Biochemist: The target is a PDZ domain-containing protein from the alga Symbiodinium, and the sequence may be just one domain of it. The binder is a nanobody of 116 residues. Both chains are numbered sequentially from the first residue shown.

Target sequence: MADTGRTLGEEFDVMLSGGSGKWRLGAFTFKEHNGLRIAAIHSTGALCDWNKAHPEKQVKAGDLLVEIDSQKPEGGMRGNGKELYEELLRVPRPCRLVIGAGPLHVG

Starting nanobody: EVQLVESGGGQVETGGSLRLSCQASGSLSSLDSVAWFRQRPGKEREFVATIEIGEGDTTYGSSVKGRFTISRDNAKSTVYLQMNSLKPEDTAVYYCYAESPRDDSWGQGTQVTVSS

A model of the two together, with the target as the first chain:
């Protein structure tokens, strides 16, 4: 159940805390119809920092970004991969990402 | 839309080296990342390596880490994959892929064959 017993498609939150200046997700992605696929996680960036701080709740290659919540009154944004990619370019931190646990293979 | 052309594939013996090139039709600075994927016979495309154009950060698939190196030459609008200590299981069509804010692009692939 913990960090080794992930359920495919199960959603979990990633809270990207505030930082100074411009930020970057730090991932290589594919724009898919139902979300933004995390194909690889870079050695620096917000996801790498999250994974170091949260070994029990890591984002892994193959996971799908399904929602970005800038915590403004209009609420979180769900969309296809292109829409989410564009939102990442303008969303400030702090923000909440909703990640769907992916398969072991990115296909 | 940026066009990508891979080159540098060929046949090499086990333990050998090859360098693949991925030339983009425009400046690399318009791209967020460039990655190499490969498709081994009968398998799905799998991640090999990526470089984030702005920061220069690199990431490698576990099967190639330590043997392959991704790099770039901004003046030539080209990303490279240096492949050392090649093994028969590295035989595949290698594809370059560009991630950008507007559109993503795939190259057409270059064949690498590693003989025993």
């Amino acid at each position: 159940m913990a960090d080794t017993g992930r359920t495919l498609g199960e959603e979990f939150d990633v809270m990207l805390s505030g930082g100074s200046g411009k930020w970057r997700l730090g991932a290589f992605t594919f724009k898919e119809h139902n979300g933004l696929r995390i194909a690889a996680i870079h050695s620096t960036g917000a996801l790498c920092d999250w994974n170091k701080a949260h070994p029990e709740k890591q984002v892994k290659a193959g996971d799908l970004l399904v929602e970005i919540d800038s915590q403004k009154p209009e609420g979180g944004m769900r969309g296809n991969g292109k829409e989410l990619y564009e939102e990442l370019l303008r969303v400030p931190r702090p923000c909440r990402l909703v990640i769907g646990a992916g398969p072991l293979h990115v296909g | 839309e940026v066009q990508l052309v891979e080159s540098g594939g060929g046949q090499v013996e086990t333990g050998g080296s090859l360098r693949l090139s991925c030339q983009a039709s425009g400046s690399l600075s318009s791209l967020d990342s460039v990655a190499w994927f490969r498709q081994r016979p009968g398998k799905e495309r799998e991640f090999v390596a990526t470089i984030e154009i702005g920061e220069g950060d690199t990431t490698y698939g576990s099967s190639v880490k330590g043997r392959f190196t991704i790099s770039r030459d901004n003046a030539k609008s080209t990303v490279y994959l240096q492949m050392n200590s090649l093994k028969p299981e590295d035989t595949a069509v290698y594809y370059c892929y560009a991630e950008s804010p507007r559109d993503d692009s795939w190259g057409q692939g270059t064949q690498v064959t590693v003989s025993s």

How does the starting design sit?

Structural biologist: All three CDR loops and part of the framework touch the target. The target offers a greasy strand, with Phe28 and Phe30 at its center, flanked by charged and polar residues: Arg24, Lys31, His42, Ser43 and Tyr85. The binder's Ser33, Ala35, Phe37, Tyr97 and Trp106 cover the phenylalanines. Its Glu52, Glu55 and Asp57 gather around target Arg24, Asp104 pairs with Lys31, and Glu99 hydrogen-bonds to Thr29. These structures, and every verdict on binding that follows, are computed rather than measured, and may be wrong.

Biochemist: Start with CDR2. Thr59 hydrogen-bonds to target His42. What does p.Thr59Tyr do?

Structural biologist: This design is far less likely to bind, by the model, so the starting design remains the parent. The threonine's bond to His42 has no dependable replacement, because the model cannot place the mutant reliably. Tyrosine is much bulkier than threonine, and a lack of room is a plausible reason.

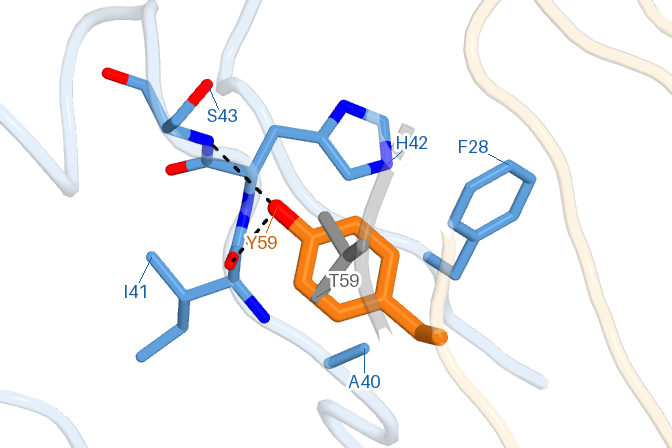
Close-up of p.Thr59Tyr, with the old side chain in gray, the new one in orange, and target residues Phe28, Ala40, Ile41, His42 and Ser43 in blue. Dashes in these pictures mark polar contacts in a single prediction; only those that persist from model to model count as bonds in the text.

Biochemist: Also in CDR2, Glu52 forms a salt bridge with target Arg24 and rests against His42. What about p.Glu52Val?

Structural biologist: It is a better predicted binder, and it becomes the parent. Valine gives up the salt bridge but still lies against both Arg24 and His42. Binder Glu55 now makes a salt bridge with Arg24, while Asp57 and Thr59 lose their contacts with His42. Perhaps a small nonpolar side chain suits this packing position, with Arg24 still served by acids nearby.

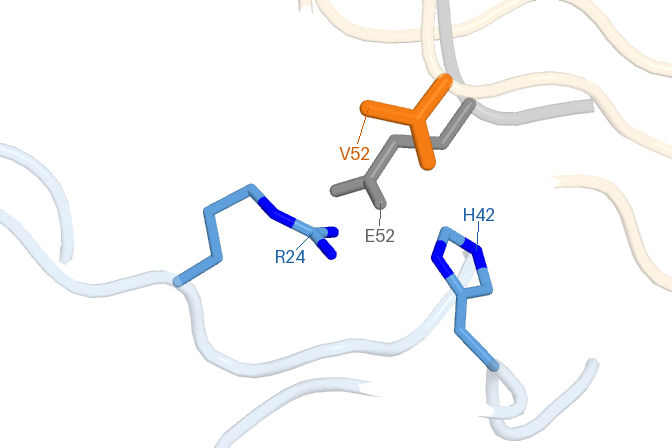
Close-up of p.Glu52Val with target residues Arg24 and His42.

Biochemist: In CDR3, Asp104 has a salt bridge with target Lys31. Suppose it loses its charge, as p.Asp104Asn?

Structural biologist: The calculation favors this design, which is the new parent. That is surprising from the local view, since the salt bridge goes and Asn104 has no lasting contact of its own. Elsewhere, binder Phe37 reaches Ala39, and the backbones of Thr58 and Arg102 hydrogen-bond to Ser43 and Lys31; Pro101 lets go of Leu89. Those gains may compensate, but the contacts do not settle why.

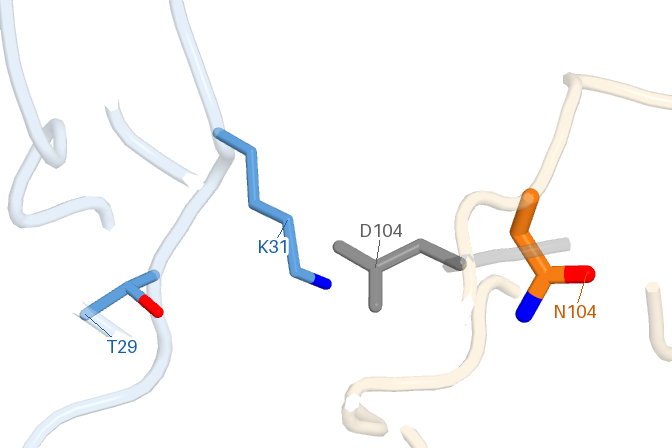
Close-up of p.Asp104Asn with target residues Thr29 and Lys31.

Biochemist: Ser33, in CDR1, lies against target Phe28. How does p.Ser33Glu fare?

Structural biologist: It is a much poorer predicted binder, and the parent stands. Glu33 still touches Phe28 and even adds a hydrogen bond to His42. Meanwhile Glu99 trades its bond to the Thr29 backbone for a salt bridge with Lys31, and both Phe37's contact with Ala39 and Thr58's bond to Ser43 disappear. A likely reason is that a larger, charged side chain sits badly against an aromatic ring.

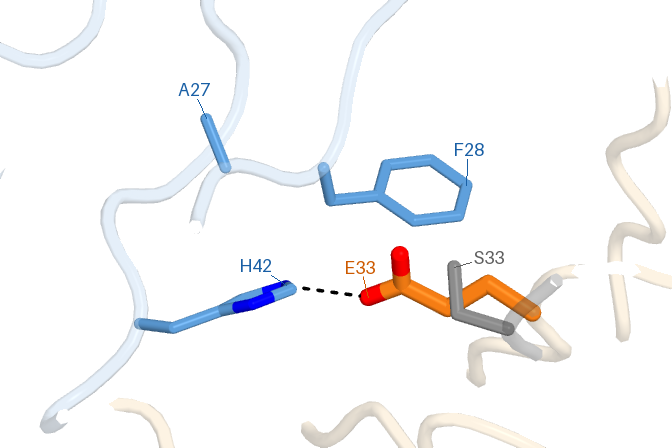
Close-up of p.Ser33Glu with target residues Ala27, Phe28 and His42.

Biochemist: Glu99 in CDR3 touches Phe28, Thr29 and Tyr85 on the target, and hydrogen-bonds to both the side chain and backbone of Thr29. What if it becomes greasy, as p.Glu99Leu?

Structural biologist: The calculation disfavors it, so the parent is unchanged. Leucine keeps all three packing contacts but loses both hydrogen bonds, which a hydrocarbon side chain cannot make. That loss probably matters here, though a few contacts elsewhere shift too.

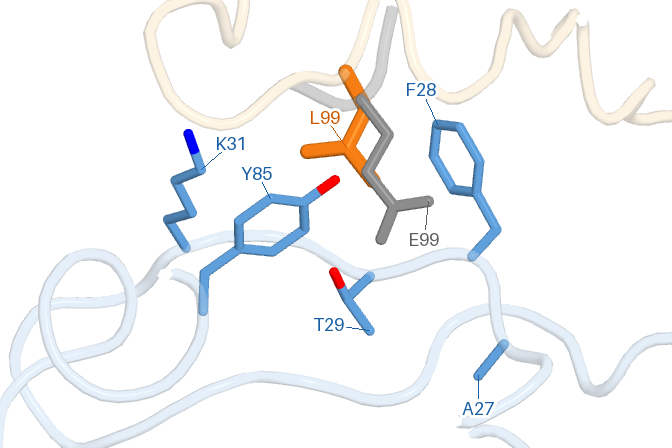
Close-up of p.Glu99Leu with target residues Ala27, Phe28, Thr29, Lys31 and Tyr85.

Biochemist: Glu55 in CDR2 now holds the salt bridge with target Arg24. Does shortening it, as p.Glu55Asp, matter?

Structural biologist: Hardly: the model rates the two designs about equally, and the parent is kept. Asp55 preserves the salt bridge, and neighboring Asp57 gains a contact with Thr44. The negative charge seems to count for more than the length of the side chain.

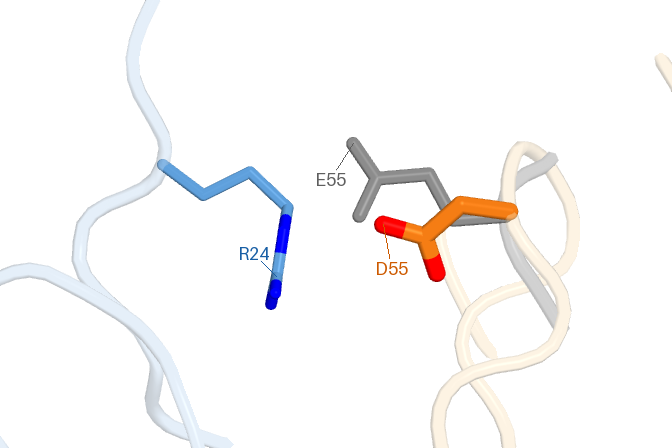
Close-up of p.Glu55Asp with target residue Arg24.

Biochemist: Position 52 is valine in the parent. What happens when glutamate returns there, as p.Val52Glu?

Structural biologist: This design is far less likely to bind, by the model, and the parent keeps its valine. Glu52 regains its salt bridge with target Arg24, but Glu55 loses its own. Phe37's contact with Ala39 and Thr58's backbone bond to Ser43 go as well. One acid seems merely to replace another at Arg24, at the expense of a nonpolar side chain that fits.

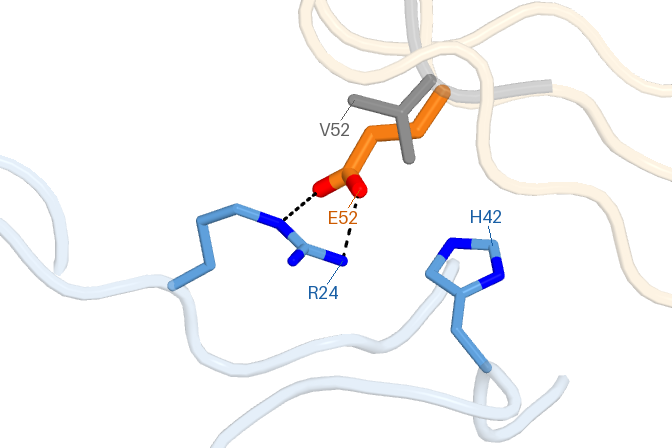
Close-up of p.Val52Glu with target residues Arg24 and His42.

Biochemist: Asp32, in CDR1, hydrogen-bonds to target Tyr85. And p.Asp32Met?

Structural biologist: It is strongly disfavored by the calculation, so Asp32 stays in the parent. Methionine cannot replace the hydrogen bond, and it only grazes Tyr85 and Leu89. Losing a polar partner for the tyrosine is the simplest explanation.

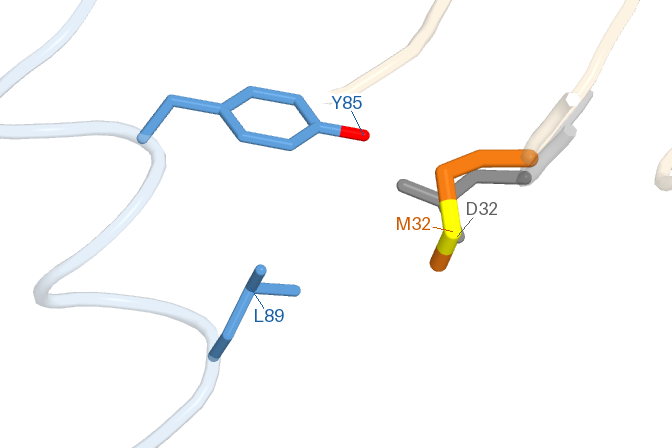
Close-up of p.Asp32Met with target residues Tyr85 and Leu89.

Biochemist: Ser100 in CDR3 uses its backbone, not its side chain, to hydrogen-bond to target Lys31. What does p.Ser100Asp change?

Structural biologist: A great deal: it is a far poorer predicted binder, and the parent holds. The backbone bond to Lys31 survives, and Asn104 gains contacts with that same lysine. Yet Thr58 and Thr59 lose their bonds to Ser43, and Arg102 loses its bond to Lys31. The added negative charge, right beside Glu99, may be what disturbs the loop.

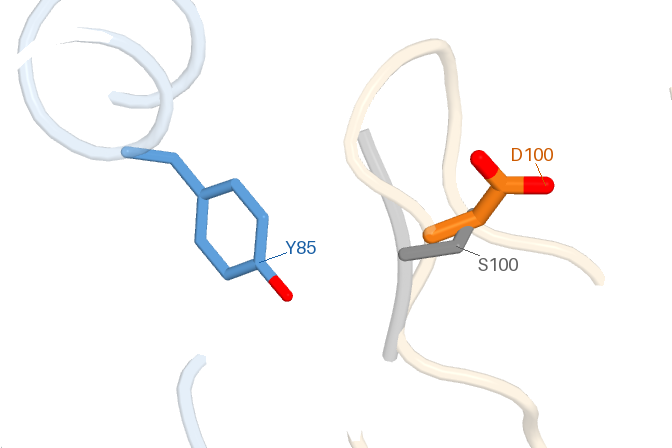
Close-up of p.Ser100Asp with target residue Tyr85.

Biochemist: Tyr97, in CDR3, lies over target Phe28 and Phe30. What if that aromatic ring is replaced, as p.Tyr97Asn?

Structural biologist: The design is more likely to bind, by the model, and becomes the parent. Asn97 still touches both phenylalanines. Asn104 now hydrogen-bonds to the Thr29 backbone and rests on Phe30, while Val52 leaves Arg24, Glu99 no longer packs on Thr29, and Arg102 drops its bond to Lys31. The smaller side chain may leave Asn104 room to engage.

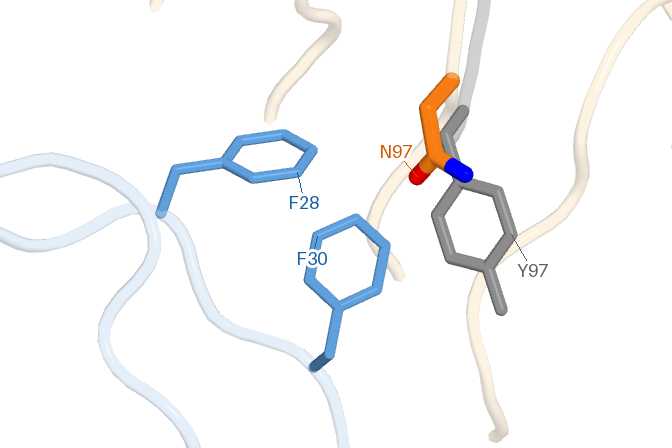
Close-up of p.Tyr97Asn with target residues Phe28 and Phe30.

Biochemist: Back to Ser100, whose backbone still bonds to Lys31. What about p.Ser100Ala?

Structural biologist: The prediction is essentially level, so the parent remains. The backbone bond is intact, as expected when only the side chain changes. The serine hydroxyl appears to contribute little.

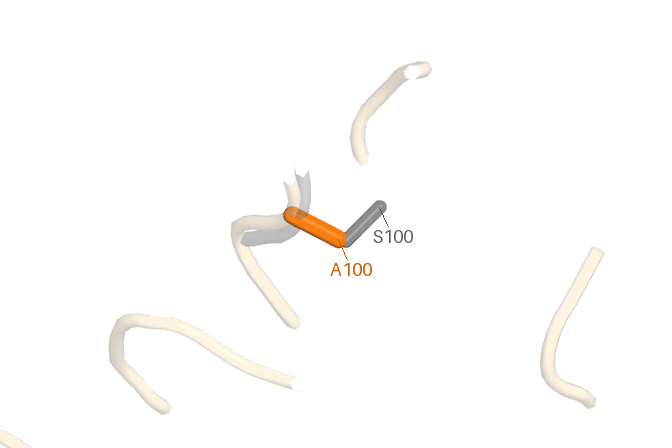
Close-up of p.Ser100Ala, where no target residue is close enough to be drawn.

Biochemist: Val52 now packs on target His42 alone. Does a slightly larger nonpolar side chain, p.Val52Ile, alter things?

Structural biologist: Not noticeably; by the model it binds about as well, and the parent stays. Ile52 makes the same contact with His42. The two side chains are alike in character, so a similar result is reasonable.

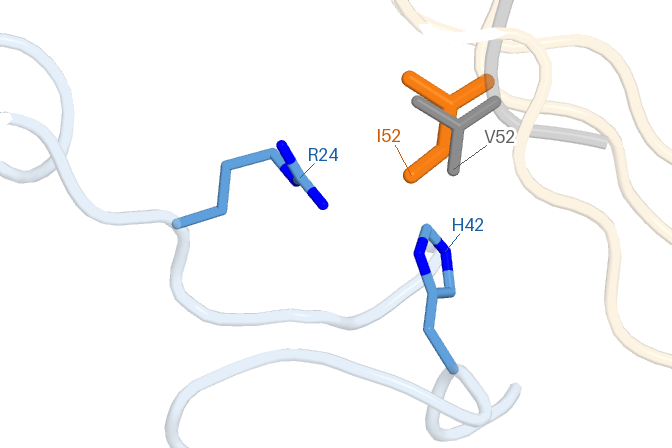
Close-up of p.Val52Ile with target residues Arg24 and His42.

Biochemist: Gly54, in CDR2, has no stable contact with the target. What does p.Gly54Lys bring?

Structural biologist: No clear change in predicted binding, and the parent is retained. Lys54 comes near target Lys22, which has the same charge. Like charges repel, but any penalty here seems small, and the contacts offer no further explanation.

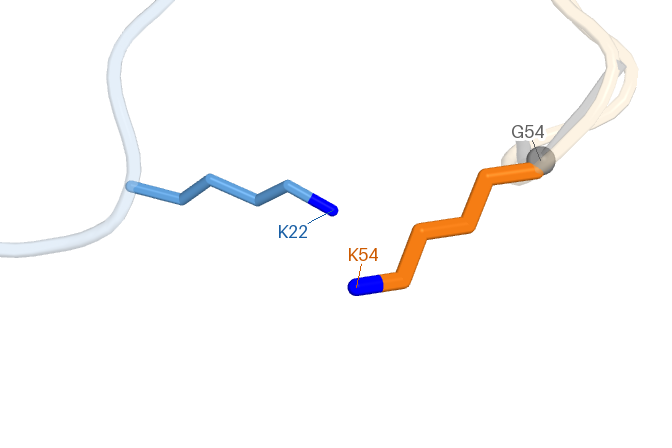
Close-up of p.Gly54Lys with target residue Lys22.

Biochemist: Asp32 still hydrogen-bonds to Tyr85. What if its charge is reversed, as p.Asp32Lys?

Structural biologist: That makes a poorer predicted binder, and the parent is unchanged. Lys32 does find partners: it hydrogen-bonds to the Ala27 backbone and packs on Tyr85. These evidently do not make up for the aspartate's bond to Tyr85, at least in the model.

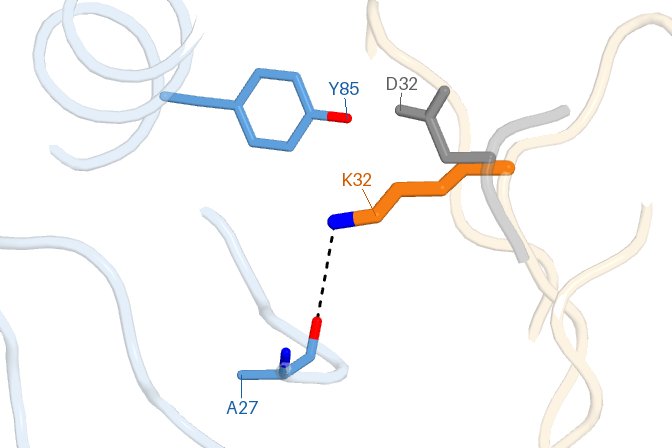
Close-up of p.Asp32Lys with target residues Ala27 and Tyr85.

Biochemist: Glu99 keeps its two hydrogen bonds to Thr29 and its packing on Phe28 and Tyr85. And p.Glu99Arg?

Structural biologist: The calculation disfavors it heavily, so Glu99 stays in the parent. The model finds no trustworthy placement for this mutant, so its new contacts cannot be read. Arginine is larger and of opposite charge, and either difference could upset a spot that glutamate fills well.

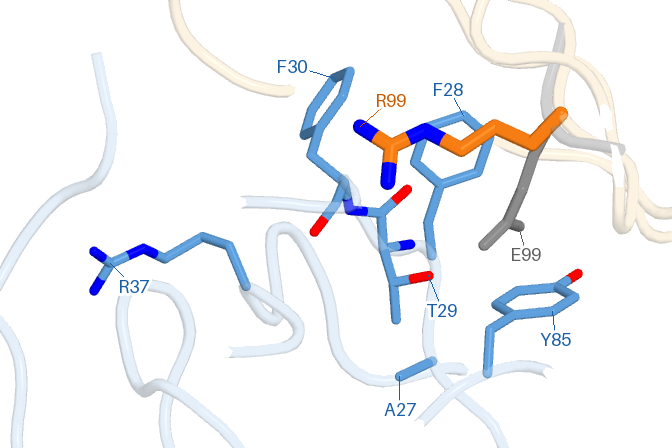
Close-up of p.Glu99Arg, with the mutant laid onto the parent's pose, and target residues Ala27, Phe28, Thr29, Phe30, Arg37 and Tyr85.

Biochemist: Thr58 in CDR2 hydrogen-bonds to target Ser43 through its backbone. What follows from p.Thr58Ile?

Structural biologist: Nothing much: predicted binding is about the same, and the parent stands. Ile58 keeps the backbone bond to Ser43. The threonine side chain makes no listed contact, which fits its being replaceable.

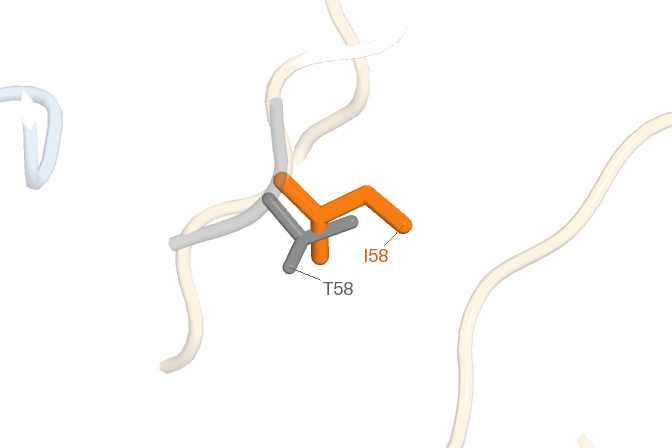
Close-up of p.Thr58Ile, where no target residue is close enough to be drawn.

Biochemist: Which design is the overall best, then?

Structural biologist: The parent carrying p.Glu52Val, p.Asp104Asn and p.Tyr97Asn together. By the model, it is far more likely to bind than the starting design.

Best design: EVQLVESGGGQVETGGSLRLSCQASGSLSSLDSVAWFRQRPGKEREFVATIVIGEGDTTYGSSVKGRFTISRDNAKSTVYLQMNSLKPEDTAVYYCNAESPRDNSWGQGTQVTVSS

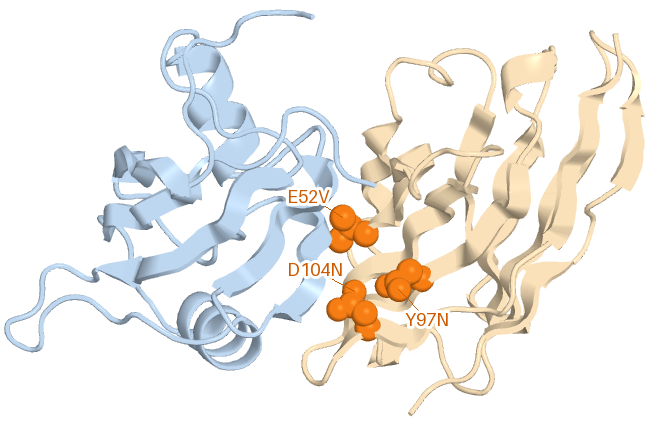
The whole final complex, with the target in pale blue, the binder in pale orange, and the side chains that differ from the start as orange spheres.

Biochemist: What does this target want from a binder?

Structural biologist: The predictions favor a nonpolar center with a few well-placed polar contacts around it. Against Phe28, keep position 33 small and uncharged; serine beats glutamate. Phe37, Phe47, Ala35 and Trp106 also cover the greasy surface, though no mutation tests them.

At position 52, valine or isoleucine suits His42 better than glutamate, a preference seen in both directions. Leave Arg24 to an acid at position 55, where glutamate and aspartate do equally well.

Keep Asp32 for Tyr85 and Glu99 for Thr29, since neither a greasy nor a positively charged replacement serves at either position. Keep threonine at 59, where tyrosine fares badly. Position 100 accepts serine or alanine but not aspartate, while 54 and 58 tolerate the one change tried at each.

Asparagine is favored over tyrosine at 97 and over aspartate at 104. The reasons there are less certain, because contacts shift elsewhere too. The broader caution is that an extra salt bridge or hydrogen bond does not guarantee better predicted binding: glutamate gains one at both 33 and 52, and loses out each time.